# Mutating a minibinder against a P-II family nitrogen regulator

The starting design is a 67-residue minibinder with a helix and three strands, and it has no reliably predicted position on its target, the P-II family nitrogen regulator of Candidatus Hecatella orcuttiae. All structures and effects described here are computed, not measured.

Target sequence: MKKIEAYIKSDKLKEAIHELKKIGVPGFTYYAVTGHGREEEVKGFVPRGISAIPIKEDILPRTKIEIMCNDKDVDKIFEAIWKACCTKKPGDGMVFVSPITAAYKLKAKEKLSKLE

Starting design: GTEEVKEKYFKLYKEYYKKKGLTMDYDSKLPMTYKGRDAIAYIFLVWDENDPDDYYYLPVLIILDDQ

Computed backbone of the complex, before any changes:
């Protein structure tokens, strides 16, 4: 069993959900996160006389998607996320995969050997 | 509106970075409050096509009730 953690641009979430549903992922959770990235220092090129301010803040609007899956499903889940989120630009996001050592159903105090 | 101001900044920054041999593009936007005023942060992305793992963000805050 594996845990998949995807960090994507928040405006890609609807397409990512669509692709994940198409491949039959039974369940996943997601929530808004704030990203920090390296920031370009503002130069003296800023246009004058308008209400636009270059800022230096941790404000990248990102979304984390969490998916628990069987080992055999990792590649197809990555492909679904990649299809939704890849623009071939920096900042498209990242996907991390880690092992799950144990999983339990709360309904029946049941330890799982695989996910449905 | 704010999209017209954002497009003005986008064109200026795109040309500025192009002269430096860099690529600039739009990343995202975020509605927010700044010093008690409604605003939108437009976030731009800057990188070198020859070294795309070395990239930077340029957040630009646009105040919605310009005085």

Each design derives from the incumbent, the best binder so far, and its mutations carry forward only if it takes that place. Residues are the binder's unless assigned to the target.

## Design 1: valine 5 to leucine, proline 59 to valine

The binder bearing these mutations is predicted to perform like the starting design, which remains the incumbent. Val59, in the third strand, rests against target Ile55 and Ile59 without evident benefit, while Leu5 in the helix finds no consistent partner.

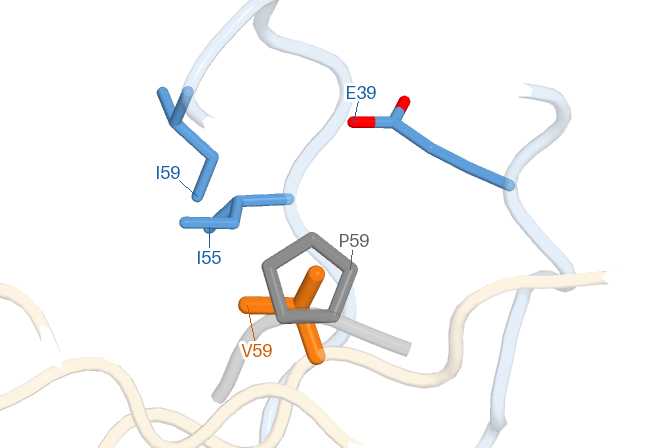
Proline 59 to valine beside target Glu39, Ile55 and Ile59, with the old side chain gray, the new orange and target residues blue. The close-ups each come from a single predicted structure, whose polar contacts are dashed; the text counts only contacts that most of the models share.

## Design 2: leucine 61 to alanine

Once this mutation is introduced, predicted binding tightens, giving a new incumbent. The binder now settles into place, with Ala61 in the third strand hydrogen-bonded backbone to backbone with target Ile53 and touching target Ile55. A small side chain plausibly lets the backbones pair more comfortably.

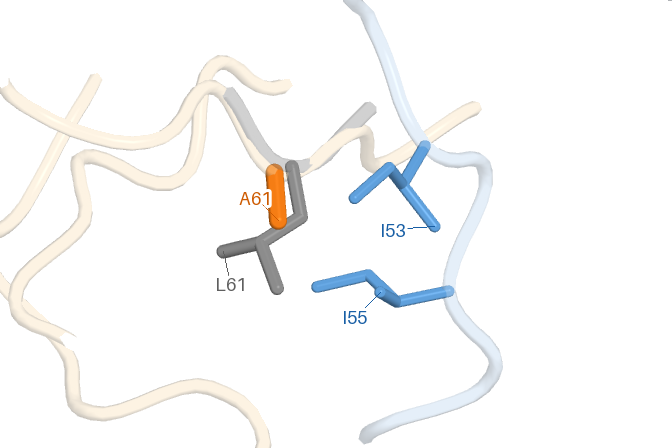
Leucine 61 to alanine beside target Ile53 and Ile55.

## Design 3: tyrosine 26 to glutamate, valine 60 to isoleucine, alanine 61 to isoleucine

Compared with the incumbent, this variant's computed binding is worse. Its placement becomes uncertain, whereas Tyr26 previously offered a backbone hydrogen bond to target Lys89, and Val60 and Ala61 lay along target Ala52 to Ile55. The isoleucines may crowd that pairing, although no mutation is isolated.

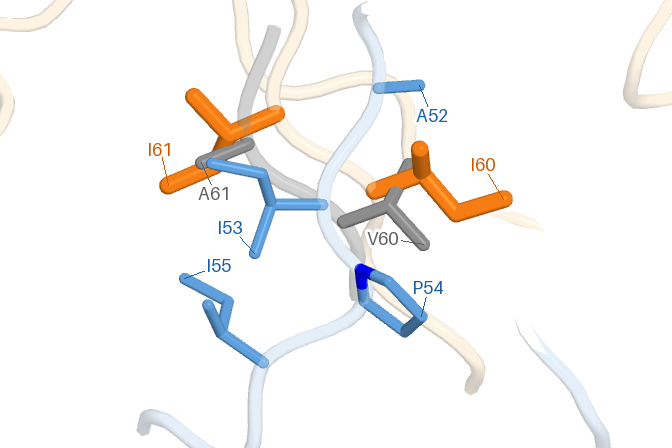
Alanine 61 and valine 60 to isoleucine beside target Ala52 to Ile55.

## Design 4: aspartate 25 to leucine, aspartate 27 to glycine, leucine 58 to methionine

In this model, these mutations leave the binder far worse at binding. In the incumbent, Asp25 and Asp27 of the first strand form salt bridges with target Lys89 and Arg62, and Leu58 meets target Val42. The variant has no dependable pose, possibly because those acidic partners are gone.

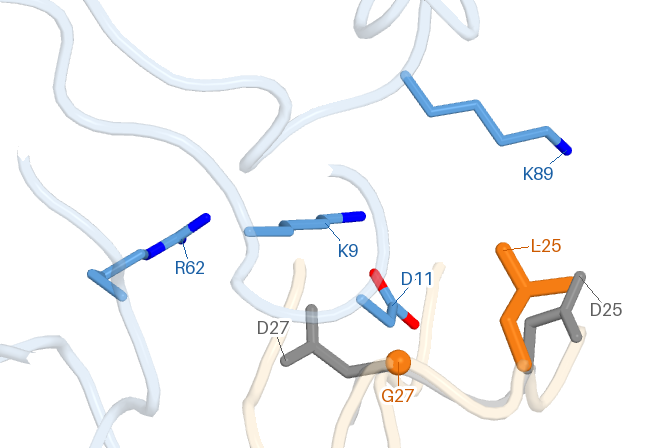
Aspartate 27 to glycine and aspartate 25 to leucine beside target Lys9, Arg62 and Lys89.

## Design 5: glutamate 49 to proline, tyrosine 56 to tryptophan, proline 59 to serine

The binder bearing this set is predicted to outperform the incumbent and replaces it. Ser59 keeps the backbone hydrogen bond with target Ile55 and also reaches target Ile59; serine may suit a paired strand better than proline does. Trp56 contacts target Glu40, where tyrosine spanned target Arg38 to Glu40, and loop position 49 stays disengaged. Elsewhere, Tyr13 gains target Phe45 and Asp27 bridges to target Lys9. Credit cannot be divided among the mutations.

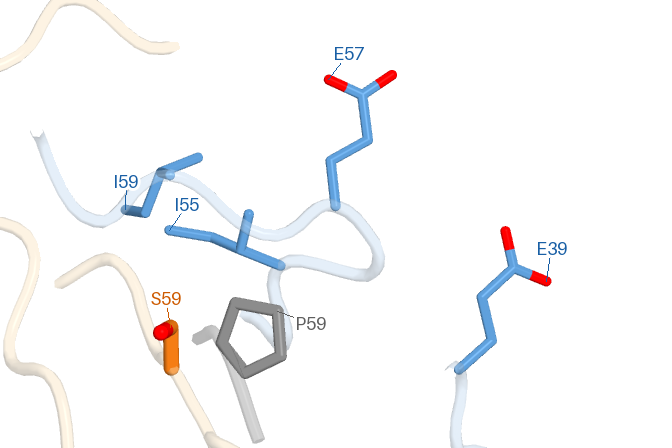
Proline 59 to serine beside target Glu39, Ile55 and Ile59.

## Design 6: lysine 8 to arginine, alanine 41 to serine, aspartate 54 to threonine, alanine 61 to tyrosine

Once these are introduced, predicted binding becomes far weaker. Position 8 releases target Ile50, position 41 loses marginal contacts, and Thr54 cannot keep the salt bridge with target Arg38. Tyr61 hydrogen-bonds to target Glu57 but gives up backbone pairing with target Ile53, suggesting that its ring pushes the chains apart.

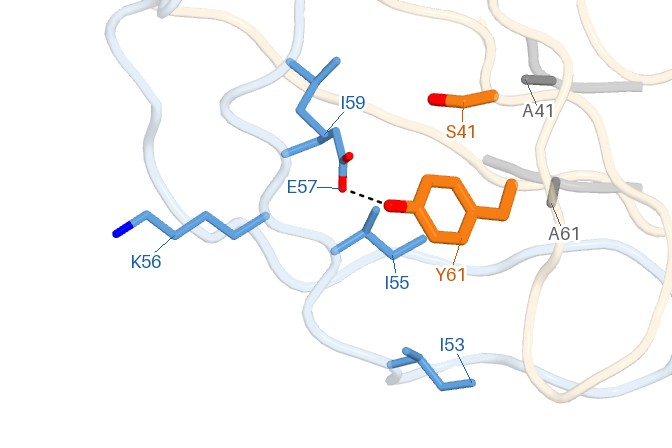
Alanine 61 to tyrosine and alanine 41 to serine beside target Ile53, Ile55 and Glu57.

## Design 7: tyrosine 16 to glutamine

Against the incumbent, the glutamine variant's modelled binding is worse. Tyr16 lies against target Phe45, whereas Gln16 holds no lasting contact, and Lys8 and Tyr13 also lose their packing. Contact with target Phe45 probably helps seat the helix.

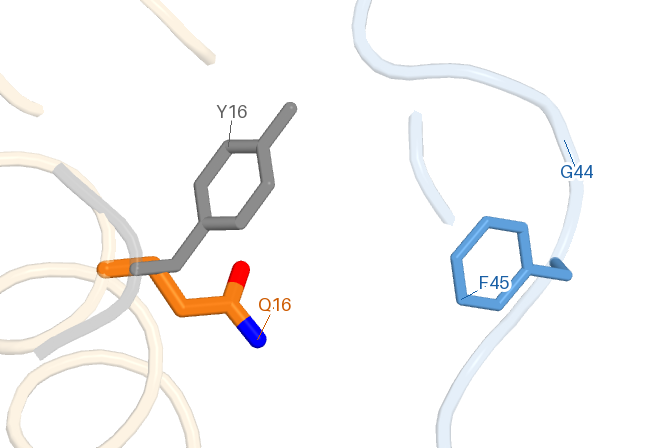
Tyrosine 16 to glutamine beside target Gly44 and Phe45.

## Design 8: tryptophans 47 and 56 to tyrosine, alanine 61 to leucine, leucine 64 to tyrosine

In the model, this combination appears to bind far worse. Tyr47 keeps target Pro90 but loses target Lys89, Tyr56 touches target Glu39 and Glu40, and position 64 remains unengaged. Leu61 preserves the backbone bond, yet salt bridges to target Lys9 and Arg38 disappear elsewhere. Design 2 makes leucine a suspect, though its own contacts do not explain the drop.

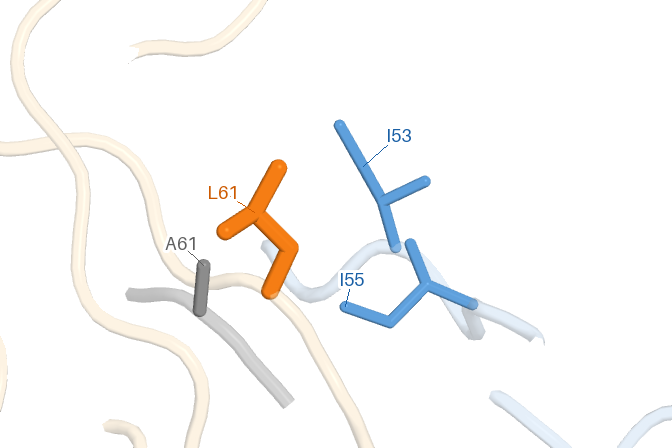
Alanine 61 to leucine beside target Ile53 and Ile55.

## Design 9: leucine 12 to lysine, aspartate 54 to tyrosine, valine 60 to arginine, alanine 61 to histidine

The binder bearing these mutations is predicted to fall far below the incumbent, and it cannot be placed reliably. Leu12 formerly covered target Pro47 and Ile50, and Val60 covered target Ala52 and Ile53. Charges probably suit those nonpolar patches poorly, but the variant also enlarges position 61 and removes the acid facing target Arg38.

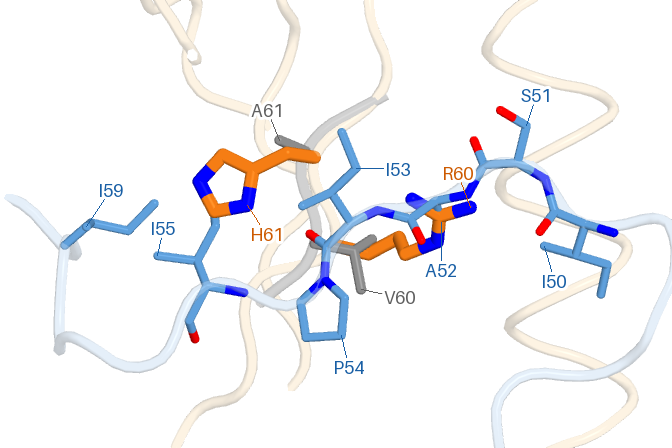
Valine 60 to arginine and alanine 61 to histidine, laid onto the earlier design's pose, beside target Ile50 to Ile55.

## Design 10: aspartate 27 to tyrosine, tyrosine 57 to phenylalanine, alanine 61 to isoleucine

With these in place, expected binding becomes far weaker and no clear pose emerges. In the incumbent, Asp27 pairs with target Lys9, Tyr57 leans on target Leu60, and Ala61 adjoins target Ile53 and Ile55. The lost charge, missing hydroxyl or added bulk could each contribute.

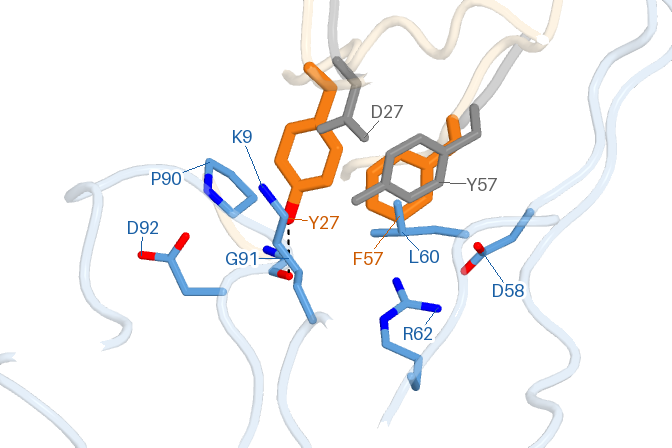
Tyrosine 57 to phenylalanine and aspartate 27 to tyrosine beside target Lys9, Leu60 and Arg62.

## Design 11: tyrosine 9 to phenylalanine, leucine 30 to histidine

This variant's computed binding is judged better, making it the incumbent. Without its hydroxyl, the ring at position 9 moves from target Ile50 to target Val42, Val46 and Ala52, a nonpolar cluster that should suit phenylalanine. His30 retains target Pro61 and adds target Glu57 and Ile59. Either mutation may drive the gain, which comes despite losing the salt bridge to target Lys9.

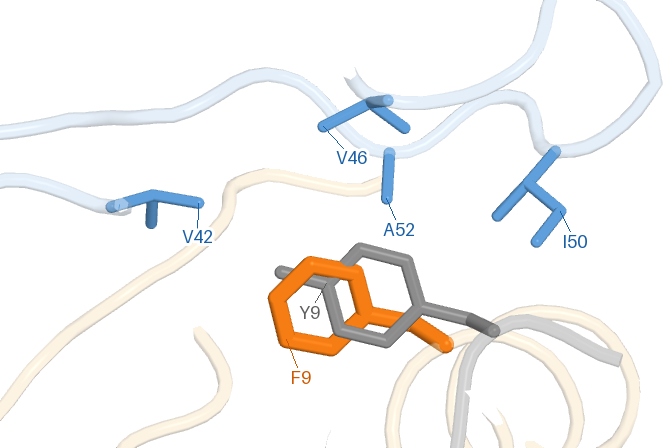
Tyrosine 9 to phenylalanine beside target Val42, Val46, Ile50 and Ala52.

## Design 12: valine 5 to glutamate, tyrosine 13 to phenylalanine, tyrosine 16 to arginine, methionine 32 to threonine

In this model, these mutations improve binding, and all carry forward. Glu5 adds hydrogen bonds to target Ser51. Arg16 trades packing against target Lys43 for a bond to the backbone of target Phe45, and Thr32 trades target Ile55 for a bond to target Glu57. Phe13 stays on target Val42 and Val46, while Tyr17 takes over the bond to the backbone of target Lys43. Together, the new polar contacts may fix this target loop more precisely.

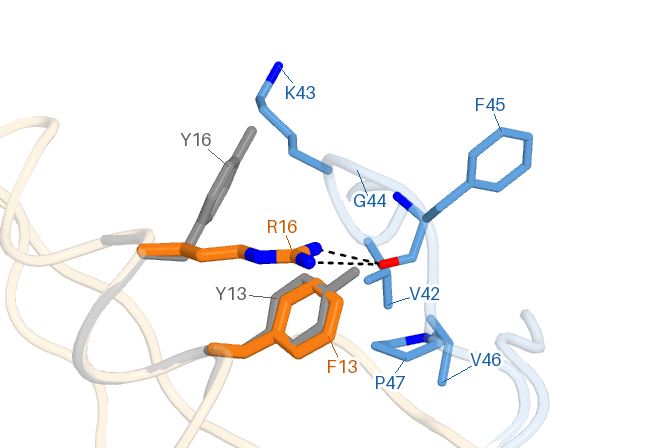
Tyrosine 13 to phenylalanine and tyrosine 16 to arginine beside target Val42 to Pro47.

## Design 13: tryptophan 56 to arginine, leucine 58 to phenylalanine, alanine 61 and glutamine 67 to asparagine

The binder bearing this set is predicted to underperform the incumbent by a wide margin. Arg56 puts positive charge near target Arg38, where tryptophan packed, and is probably repelled. The shorter Asn67 loses the hydrogen bond to target Ser51. Phe58 still meets target Val42, but Phe9 no longer does, and Asn61 keeps alanine's contacts.

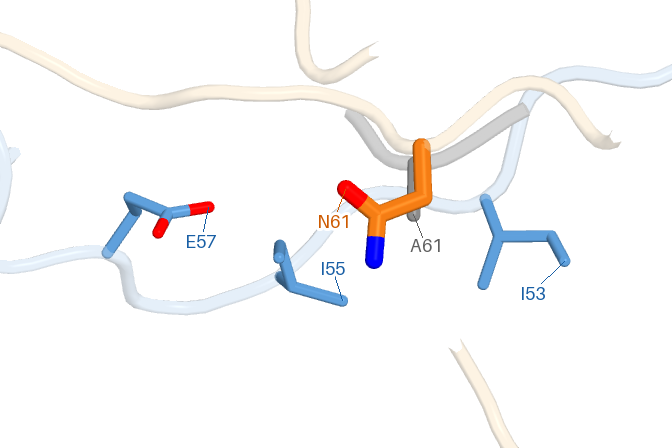
Alanine 61 to asparagine beside target Ile53, Ile55 and Glu57.

## Design 14: leucine 22 to lysine, proline 52 to leucine

Once these loop mutations are introduced, predicted binding is about the same, so the incumbent stays. Position 22 has no consistent partner either way. Leu52 turns a glancing contact with target Pro90 into packing, perhaps offset by Asp54 losing its bridge to target Arg38.

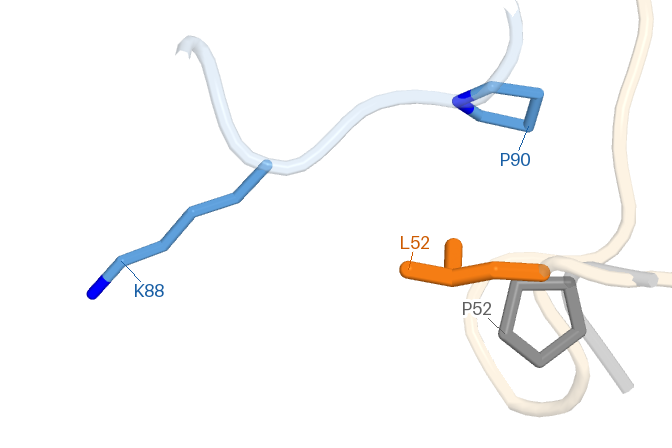
Proline 52 to leucine beside target Lys88 and Pro90.

## Design 15: glutamate 5 to leucine, arginine 16 to methionine, serine 28 to leucine, isoleucine 43 to asparagine

Relative to the incumbent, this variant's computed binding is far worse. Leu5 and Met16 forfeit the hydrogen bonds to target Ser51 and Phe45, probably loosening the helix. Asn43 gains a bond to the backbone of target Ile59 but leaves target Pro61. Leu28 extends its contacts to target Lys9 and Asp11, charged neighbours for a nonpolar side chain.

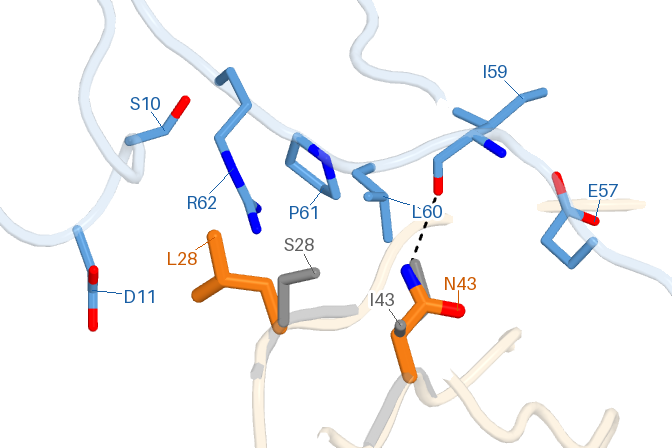
Serine 28 to leucine and isoleucine 43 to asparagine beside target Asp11, Ile59, Leu60 and Pro61.

## Design 16: glutamine 67 to valine

In this model, the mutation leaves binding no better or worse, and it is not kept. Val67 only grazes target Ser51, and the hydrogen bonds from Gln67 and Glu5 to that side chain vanish, suggesting that they are dispensable.

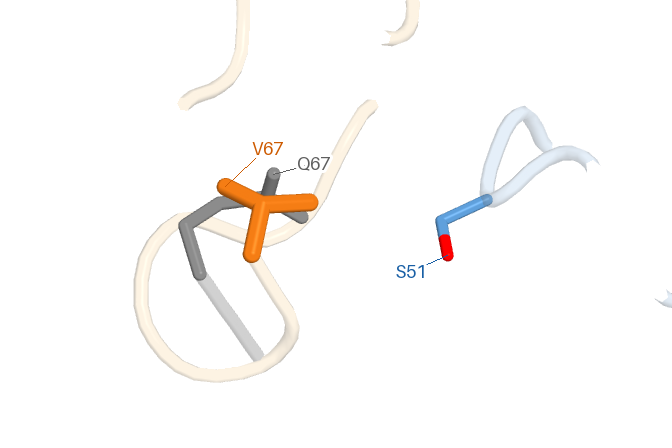
Glutamine 67 to valine beside target Ser51.

## What the predictions favor

Design 12, which inherits the mutations of designs 2, 5 and 11, is the best overall, with a confidently modelled interface and far better predicted binding than the start.

Final sequence: GTEEEKEKFFKLFKERYKKKGLTMDYDSKHPTTYKGRDAIAYIFLVWDPNDPDDYWYLSVAIILDDQ

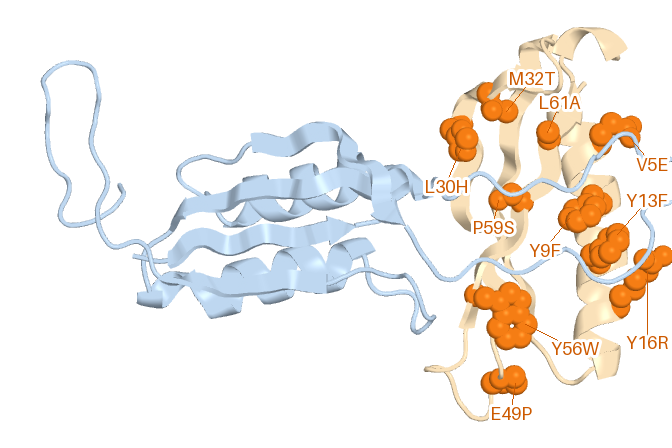
The whole final complex, target pale blue and binder pale orange, with side chains that differ from the start as orange spheres.

The predictions favor a third strand that pairs with the target's long loop, joining the backbones of Tyr57, Ser59 and Ala61 to target Arg38 and Glu40, Ile55, and Ile53, respectively. Alanine is preferred at 61: every design that enlarges it fares worse, although only the comparison with leucine is isolated.

On the helix, they favor nonpolar Phe9, Leu12 and Phe13 against target Val42, Val46, Pro47 and Ala52, and a residue at 16 that reaches the loop, as tyrosine and arginine do. Around this core, aspartates 25, 27 and 54 complement target Lys89, Arg62 and Arg38, polar His30 and Thr32 meet target Glu57, and Trp47 covers target Lys89 and Pro90.

They disfavor bulk at 61, glutamine at 16, charge at 12 or 60, positive charge at 56 and removal of those aspartates. Most of these preferences are inferred from combined mutations.